# Mutating a nanobody against ribosomal protein eL38

The target was eL38, a protein of the large ribosomal subunit, from the nematode Panagrolaimus.

Target sequence: MCKSRISNMPREVKEVKEFLILSRRKDAKYVTVKQNPDNVKFKLRCSKCLHTLVLKDKEKAGKFQSSLPKTLSIRYLK

Starting nanobody (VHH): QVQLQESGGGTVQPGGSLKLSCSAAPELTDDNRSMGWFRQAPGQEREFVAGIEGLFDDTYYADSVKGRFTISRDNAMNAVYLQMNSVKAEDTAVYYCAAWDILADRNDPSGVDYWGQGTQVTVSS

This is the structural model for those sequences.
Amino acid sequence: MCKSRISNMPREVKEVKEFLILSRRKDAKYVTVKQNPDNVKFKLRCSKCLHTLVLKDKEKAGKFQSSLPKTLSIRYLK
Amino acid sequence: QVQLQESGGGTVQPGGSLKLSCSAAPELTDDNRSMGWFRQAPGQEREFVAGIEGLFDDTYYADSVKGRFTISRDNAMNAVYLQMNSVKAEDTAVYYCAAWDILADRNDPSGVDYWGQGTQVTVSS
């Protein structure tokens, strides 16, 4: 929930479909992808919030990345 | 406009098998589509049968067909198949290929974006 005050604190999204819903919002700006040894983190920047999804299955993470709106810029972190 | 084309319908004996096919033309350009099958018997509402979710290719089945029907996809052919085994008289219906957004409720026909014209399956002695 991201309403009254803008916060830089990330919000963890626990479900893939919830992250996908958020990624389709008009105020979604870009997604940052970070590959870690045992997971992949997706961070969606919206106007007021940063939403984080962590997927431990790297194959599913790759398929999920392909399902994100084509209009979103994708950035990669080391 | 996407058009879904079913094939493979016909008459089959109880306990027999039948395979339905569905292809999209032109191919679906929205990467987030699930595909599957609904059916409608006379005097009844259209009901979900089986589907493949577009995100991770998970399969889902109505309880009435679970264990008897198998859904599969051929991504190269943009096609979906329904293998119907151990068919029963209550499987008699018009079977519709359908495509819907992965966020739509698969059990709700009103959420379907594209329908095929339907193919008749008749299970009779």

The site lay on two helical stretches of the target, one bearing Val16, Lys17, Leu20, Ile21 and Arg24, the other Lys60, Lys63, Phe64, Ser66 and Ser67. It thus combined hydrophobic surface with several positive charges. All structures and binding outcomes described here were predicted by computation, and none was measured in an experiment.

The starting nanobody used all three of its binding loops, or CDRs. Asn32 in CDR1 met target Ser67, while Leu55 and Phe56 in CDR2 and Ile102 and Leu103 in CDR3 covered the hydrophobic surface. The binder's Glu53, Asp57 and Asp101 formed salt bridges with target Lys17, Lys63 and Arg24, respectively.

Each design was made from the best nanobody so far, called the template, and compared with it. Mutations were always in the binder, and numbering ran sequentially along each chain rather than by an antibody scheme.

## Target Arg24 and the hydrophobic surface

Design 1 made one mutation, p.Asp101Tyr, at the CDR3 aspartate that formed a salt bridge with target Arg24. It was predicted to bind much more weakly, and no reliable binding geometry emerged. Tyrosine is larger than aspartate and uncharged, so the loss of the charge pair, the added bulk or both were probably responsible.

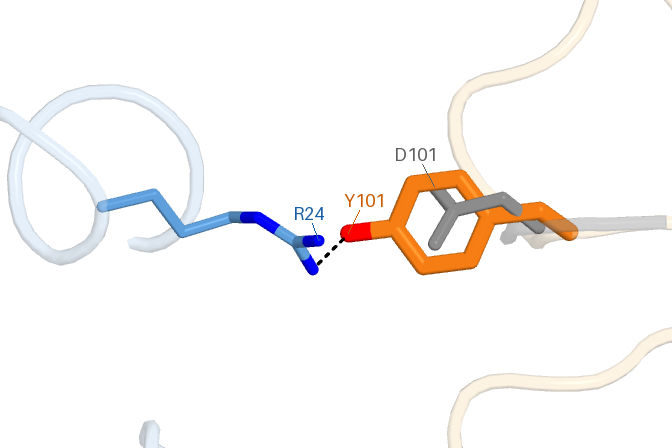
The p.Asp101Tyr mutation beside target Arg24, with the old side chain in gray, the new one in orange and the target in blue. In every panel, a dashed line is a polar contact in that particular model; only those that persist from model to model count as bonds in the text.

Design 2 combined p.Leu55Asp, p.Phe56Glu and p.Leu103Val. Both CDR2 residues had rested on target Val16 and Phe64, with Phe56 also reaching Lys60 and Lys63, while Leu103 had lain against target Lys17, Leu20, Ile21 and Arg24. The calculation strongly disfavored the design and could not place it with confidence. Acids might seem suited to a lysine-rich site, but these replaced side chains covering nonpolar surface, where burying a charge was likely costly.

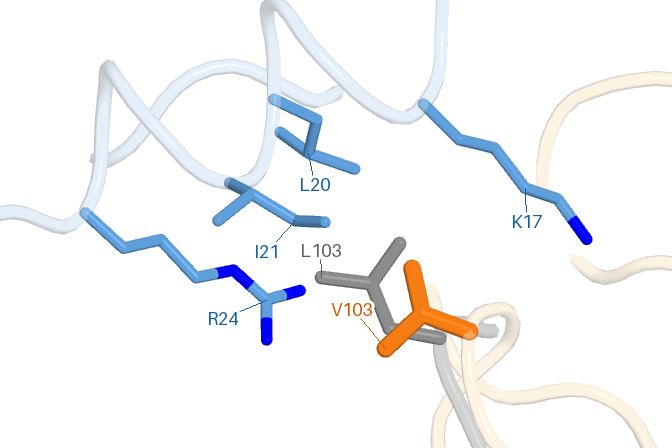
The p.Leu103Val mutation, laid onto the template's pose, with target Lys17, Leu20, Ile21 and Arg24.

In design 3, p.Phe56Ile replaced the ring lying against target Val16, Lys60, Lys63 and Phe64, and p.Asp57Pro replaced the salt-bridge partner of target Lys63. This pair came out far behind in the prediction, with no dependable model of the complex. Isoleucine may not have covered what the flat ring did, and proline may have distorted CDR2.

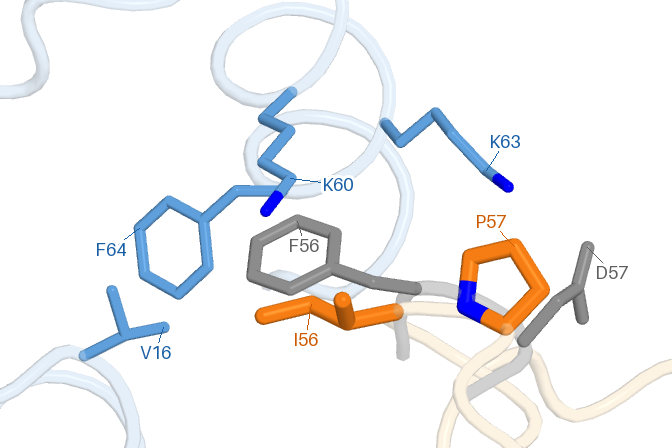
The p.Phe56Ile and p.Asp57Pro mutations on the template's pose, near target Val16, Lys60, Lys63 and Phe64.

Design 4 carried p.Leu55His, p.Phe56Asn and p.Leu103Ile, changing the CDR2 pair over target Val16 and Phe64 and the CDR3 leucine over target Leu20 and Ile21. Predicted binding was essentially unchanged, and the template was kept. The nanobody, however, sat differently: His55 leaned on target Met9 and Pro10, while Asn56 and Ile103 had no lasting contact. The tie therefore did not show that the original interface tolerated these residues.

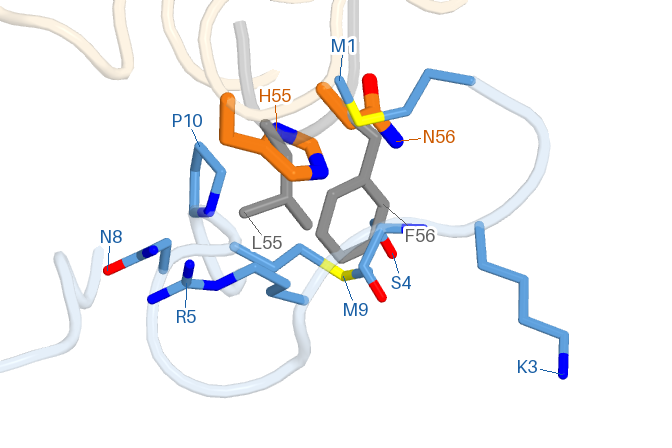
The p.Leu55His and p.Phe56Asn mutations, with the old binder laid onto the new pose, near target residues including Met9 and Pro10.

Design 5 paired p.Asp101Tyr with p.Leu103Ile, altering the salt bridge to target Arg24 and the leucine nestled beside that arginine. Predicted binding was sharply reduced, and the nanobody's position was uncertain. Since the tyrosine alone had produced a large drop, little could be learned about the isoleucine.

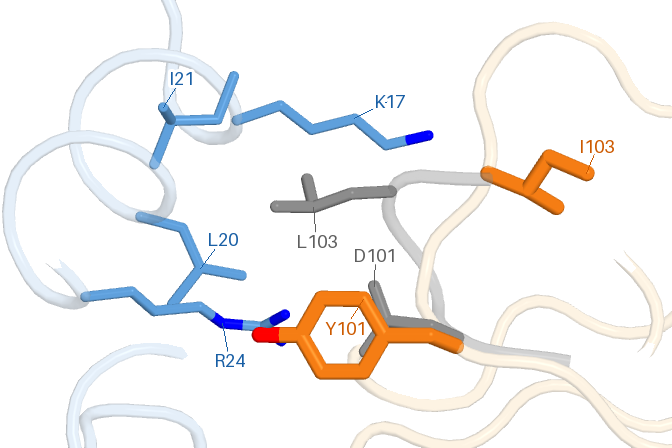
The p.Leu103Ile and p.Asp101Tyr mutations on the template's pose, with target Lys17, Leu20, Ile21 and Arg24.

Design 6 introduced p.Asp31Gln, where the aspartate had only grazed target Ser66, along with p.Phe56Leu and p.Leu103Phe, at the contacts around target Phe64 and Leu20. It was predicted to bind much worse and yielded no trustworthy complex. Both central positions had stayed hydrophobic, which suggested that shape mattered too, although the glutamine could not be excluded as a cause.

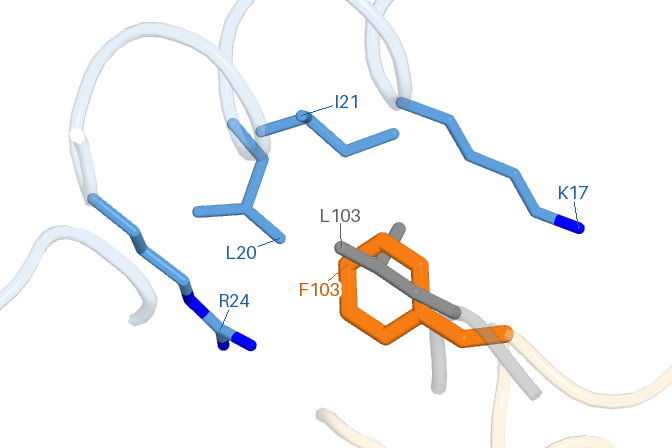
The p.Leu103Phe mutation among target Lys17, Leu20, Ile21 and Arg24.

## CDR1 and the rim of the interface

Design 7 made only p.Asp31Pro, at the same CDR1 aspartate that brushed target Ser66. It was predicted to bind more tightly and became the template. Pro31 settled against target Ser67, and binder Asn32 gained a hydrogen bond to target Arg24. Meanwhile, binder Leu55 lost contact with target Val16, and binder Asp57 lost its salt bridge to target Lys63, which was apparently dispensable. Proline restricts the backbone and may have held CDR1 in a shape that suited the helix.

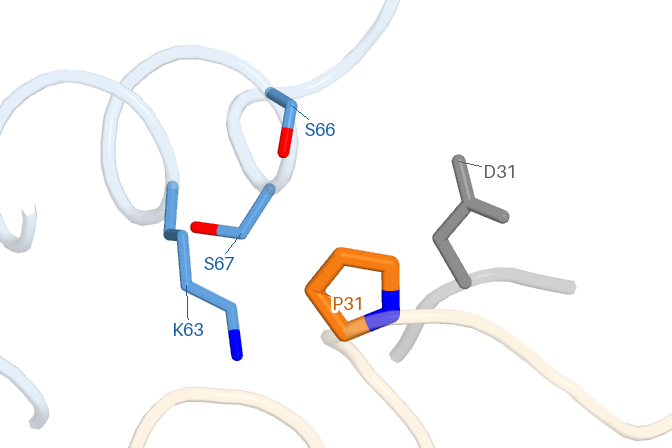
The p.Asp31Pro mutation, with the old binder laid onto the new pose, near target Lys63, Ser66 and Ser67.

Design 8 brought together p.Gly54Asn, p.Trp100Leu and p.Gly111Arg. Gly54 in CDR2 had scarcely reached target Lys63, and neither CDR3 residue had a consistent partner on the target. The design came out ahead in the prediction, and all three mutations were carried forward. Asn54 still only skimmed Lys63, Leu100 and Arg111 made no stable contact, and binder Ile102 lost its backbone hydrogen bond to target Lys17 and its packing against Leu20. The contacts did not explain the gain.

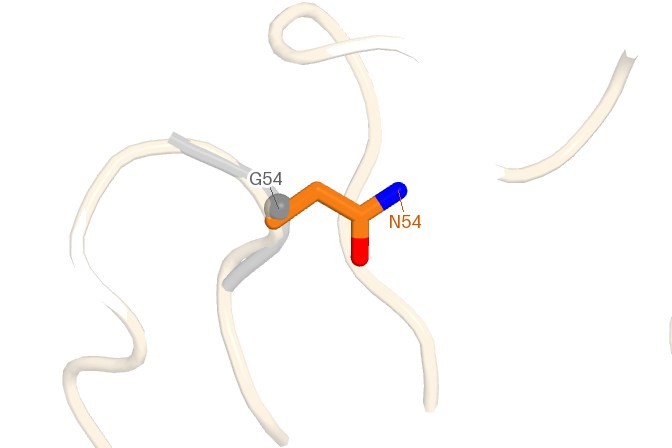
The p.Gly54Asn mutation, with no target residue near enough to be drawn.

Design 9 changed each loop, through p.Asn32Thr, p.Phe56Pro and p.Asp101Gln. In the template, Asn32 had touched target Ser67, Phe56 had covered target Val16 and Lys60, and Asp101 had paired with target Arg24. The combination was heavily disfavored by the calculation, which found no convincing placement. Losing the ring and the negative charge together plausibly loosened the contact with both helices.

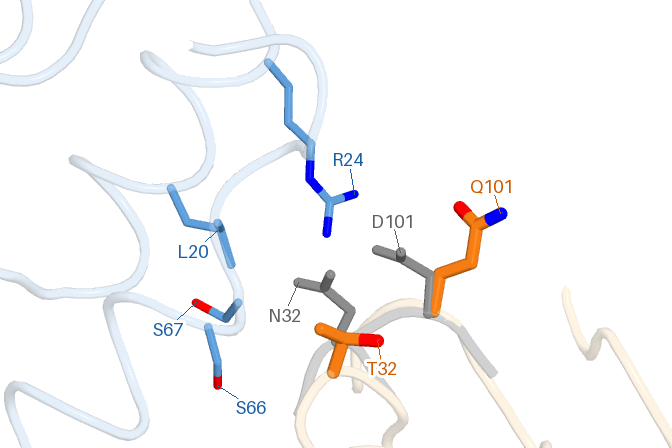
The p.Asn32Thr and p.Asp101Gln mutations on the template's pose, with target Leu20, Arg24, Ser66 and Ser67.

## CDR3 and the surroundings of target Lys17

Design 10 consisted of p.Leu103Glu, at the leucine seated among target Lys17, Leu20, Ile21 and Arg24. Predicted binding was greatly reduced, and the complex could not be modelled reliably. Despite the positive charges on either side, the position seemed to need a nonpolar side chain, probably because it faced Leu20, Ile21 and the hydrocarbon stems of the lysine and arginine.

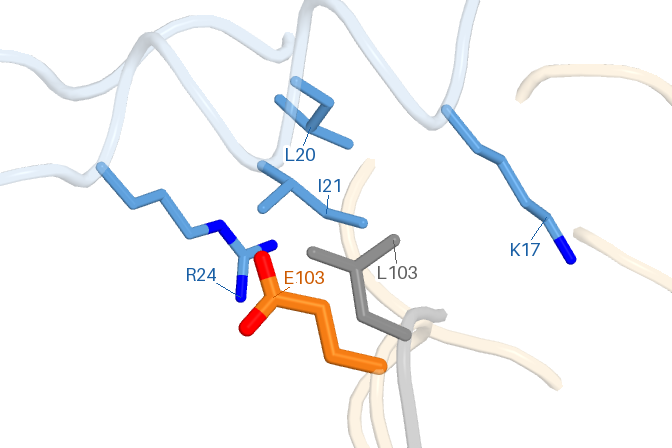
The p.Leu103Glu mutation on the template's pose, facing target Lys17, Leu20, Ile21 and Arg24.

Design 11 combined p.Asn32Val, p.Asn54Ser and p.Leu103Phe. Asn32 had rested on target Ser67, Asn54 had lightly touched target Lys63, and Leu103 had occupied the patch around target Leu20. The design fell far behind in the prediction, without a well-defined binding mode. Phenylalanine may have been too bulky at position 103, though here, as in design 6, other mutations accompanied it.

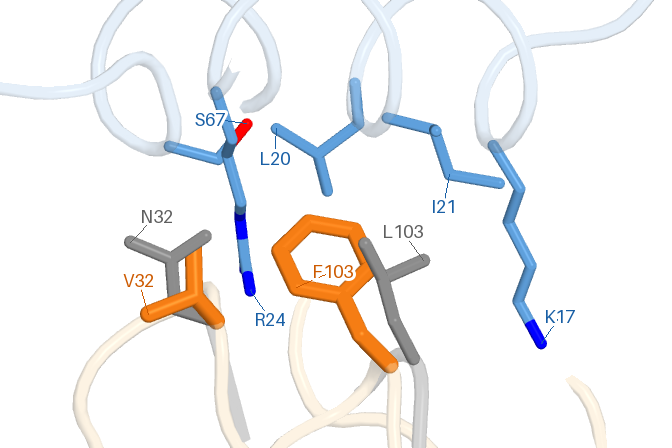
The p.Leu103Phe and p.Asn32Val mutations on the template's pose, with target Lys17, Leu20, Ile21, Arg24 and Ser67.

Design 12 carried p.Thr59Pro, p.Ile102Leu and p.Arg111Ala. Ile102 had made only glancing contact with target Lys17, Leu20 and Arg24, and the other two residues had no persistent contact. The calculation put it about level with the template, which stayed in place. Leu102 lay against target Lys17, while Pro59 and Ala111 remained unengaged. These peripheral positions appeared fairly tolerant, unless opposing effects had cancelled.

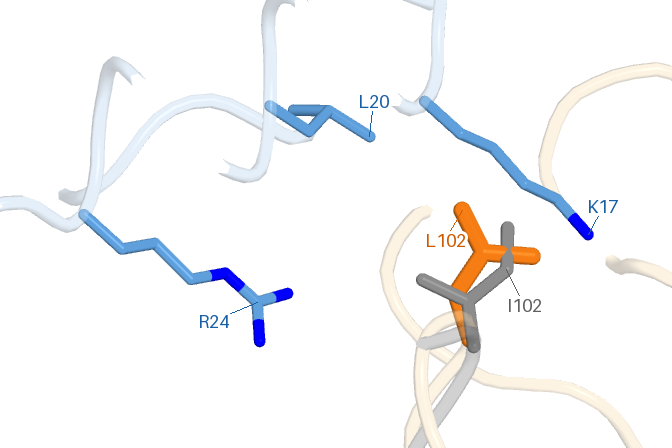
The p.Ile102Leu mutation beside target Lys17, Leu20 and Arg24.

In design 13, p.Phe56Arg replaced the ring on target Val16 and Lys60, p.Tyr60Phe altered a residue that just reached target Lys17, and p.Leu103Arg replaced the leucine over target Leu20 and Ile21. The nanobody was predicted to bind far more weakly and had no clear position on the target. The arginines would have put charge on hydrophobic surface beside basic target residues, a likely mismatch on both counts.

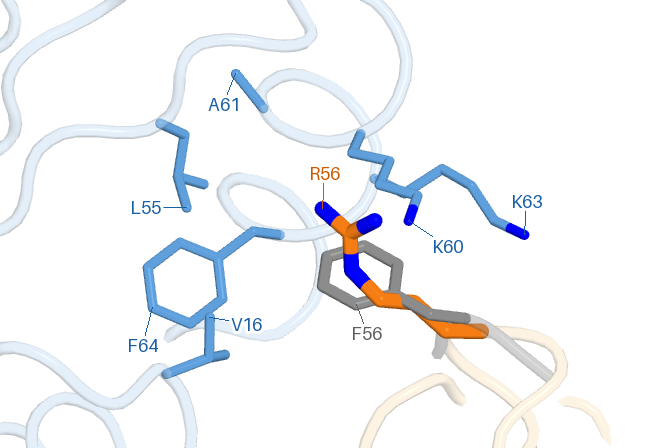
The p.Phe56Arg mutation on the template's pose, near target residues including Val16, Lys60, Lys63 and Phe64.

Design 14 paired p.Ile102Leu, at the residue grazing target Lys17, Leu20 and Arg24, with p.Arg106Ser, at an arginine whose positive charge had sat close to that of Lys17. It was predicted to bind worse. Leu102 again leaned on the lysine, and Ser106 had no regular contact. Removing a like charge might have been expected to help, so the contacts left this result unexplained. Design 12 had tolerated Leu102, which pointed tentatively to the loss of Arg106.

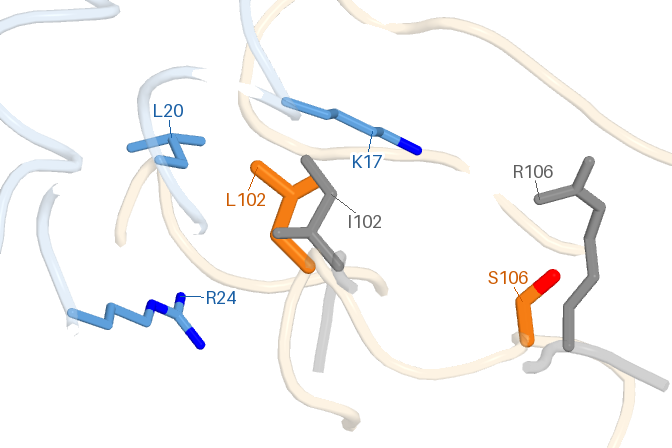
The p.Ile102Leu and p.Arg106Ser mutations with target Lys17, Leu20 and Arg24.

Design 15 introduced p.Phe56Leu, p.Ile102Tyr and p.Leu103Ile. Phe56 had lain on target Val16 and Lys60, while Ile102 had loosely bordered the stretch from target Lys17 to Arg24 on which Leu103 sat. Predicted binding dropped steeply, and no credible arrangement was found. A smaller side chain at 56, a larger one at 102 or different branching at 103 could each have spoiled the fit.

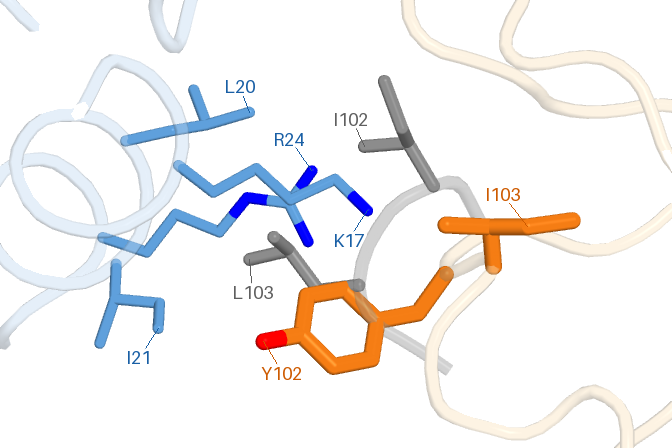
The p.Ile102Tyr and p.Leu103Ile mutations on the template's pose, with target Lys17, Leu20, Ile21 and Arg24.

## CDR1, CDR2 and the helix bearing target Phe64

Design 16 combined p.Asn32Asp, p.Leu55Ala and p.Phe56Ile. Asn32 had contacted target Ser67, and Phe56 target Val16 and Lys60. Leu55 had pressed against target Lys63 and Phe64, with a backbone hydrogen bond to the lysine. The calculation strongly disfavored this design and left its placement unresolved. Shrinking both CDR2 side chains probably removed hydrophobic contact, though the new charge in CDR1 may also have contributed.

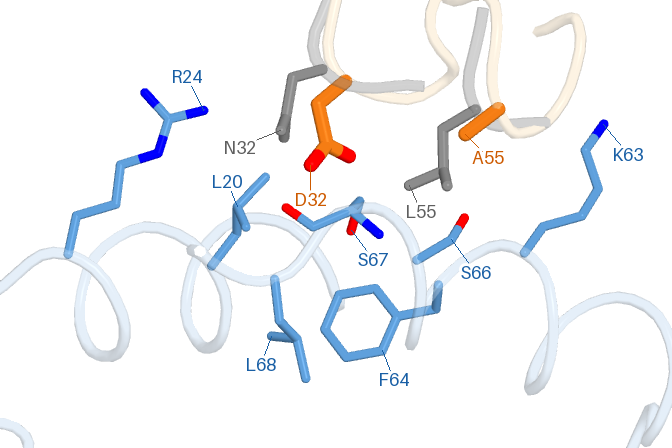
The p.Asn32Asp and p.Leu55Ala mutations on the template's pose, near target residues including Arg24, Lys63, Phe64 and Ser67.

Design 17 made p.Arg33Tyr and p.Ser34Thr, at adjacent CDR1 positions with no sustained target contact. Predicted binding was improved, and the design became the template. Neither new residue engaged the target steadily, but binder Tyr60 gained a hydrogen bond to target Lys17. The pair may have acted indirectly by adjusting how the loops sat together, and neither mutation could be credited alone.

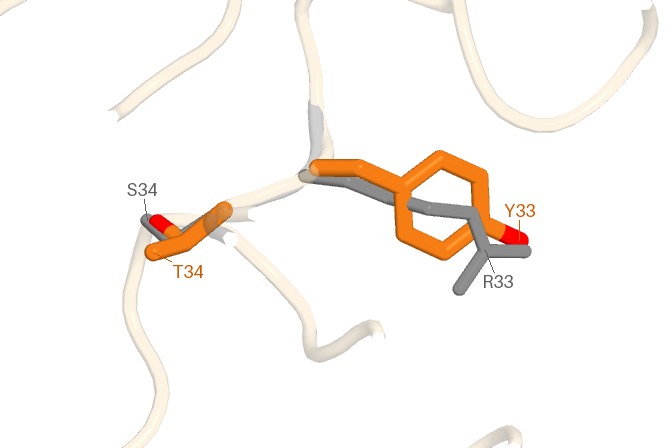
The p.Arg33Tyr and p.Ser34Thr mutations, with no target residue close enough to appear.

Design 18 made the single mutation p.Leu55Phe, at the leucine that lay against target Lys63 and Phe64 and hydrogen-bonded to Lys63 through its backbone. It came out far behind in the prediction. The new ring touched target Lys60, Lys63 and Phe64, but the backbone hydrogen bonds from binder positions 54 and 55 to Lys63 were gone. Binder Phe56 exchanged its contact with target Lys60 for one with Lys17, and binder Pro31 came away from target Ser66. The larger side chain seemed to have displaced its neighbors.

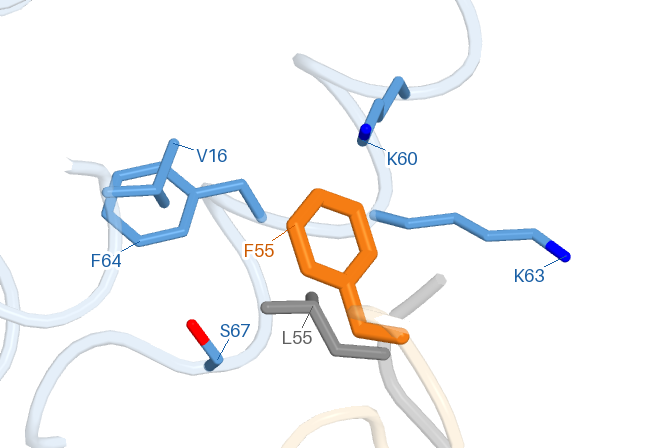
The p.Leu55Phe mutation among target Val16, Lys60, Lys63, Phe64 and Ser67.

Design 19 carried p.Asn32Thr, p.Leu55Ile and p.Ile102Val. In this template, Asn32 had rested on target Ser67 and hydrogen-bonded to its backbone and to target Arg24. Leu55 had engaged target Lys63 and Phe64, and Ile102 had leaned on target Lys17. The design was predicted to bind much worse, with no reliable docked structure. Threonine may have been too short to keep the asparagine's bonds, and isoleucine's branch near the backbone may have fitted poorly at position 55.

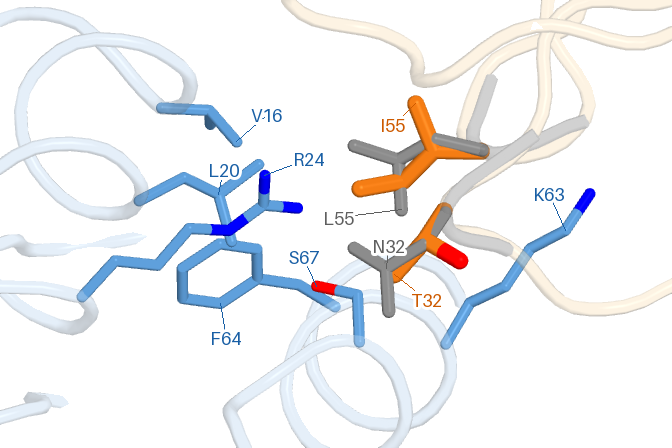
The p.Leu55Ile and p.Asn32Thr mutations with target Val16, Leu20, Arg24, Lys63, Phe64 and Ser67.

## The interface as a whole

Design 17 was the best overall and was predicted to bind far better than the starting nanobody, with a confidently modelled interface. It carried p.Asp31Pro, p.Arg33Tyr, p.Ser34Thr, p.Gly54Asn, p.Trp100Leu and p.Gly111Arg.

Final sequence: QVQLQESGGGTVQPGGSLKLSCSAAPELTDPNYTMGWFRQAPGQEREFVAGIENLFDDTYYADSVKGRFTISRDNAMNAVYLQMNSVKAEDTAVYYCAALDILADRNDPSRVDYWGQGTQVTVSS

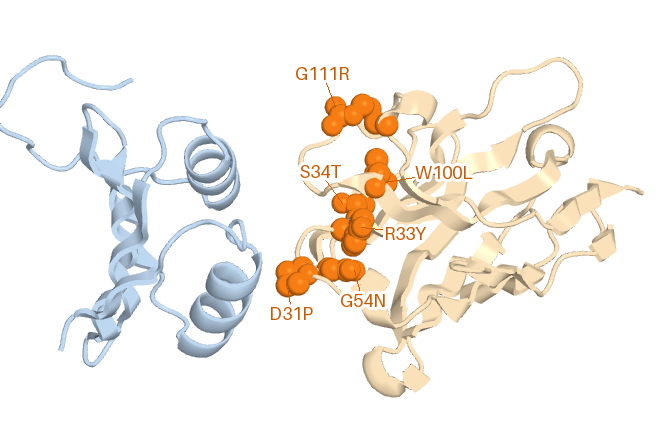
The whole final complex, with the target in pale blue, the binder in pale orange and side chains that differ from the start as orange spheres.

The predictions favored a binder with a closely fitted hydrophobic center: Leu55 on target Lys63 and Phe64, Phe56 on target Val16 and Lys60, and Leu103 on target Lys17, Leu20, Ile21 and Arg24. Around it they favored an acid at position 101 to pair with target Arg24. Single mutations supported keeping Leu55, Asp101 and Leu103, whereas the case for Phe56 rested on combined changes.

Polar contacts completed the modelled interface. Binder Asn32 linked target Arg24 and Ser67, binder Glu53 and Tyr60 engaged target Lys17, and the CDR2 backbone hydrogen-bonded to target Lys63. The predicted gains came from the edges, through proline at position 31 and through groups of loop mutations with little direct contact.

The calculations argued against a phenyl ring at position 55, tyrosine at 101 and glutamate at 103, and every design that put a charge of either sign into the hydrophobic center was strongly disfavored. For this target, they favored keeping that center nonpolar and its shape intact, meeting the basic residues with polar groups from the side, and varying the surrounding loop positions.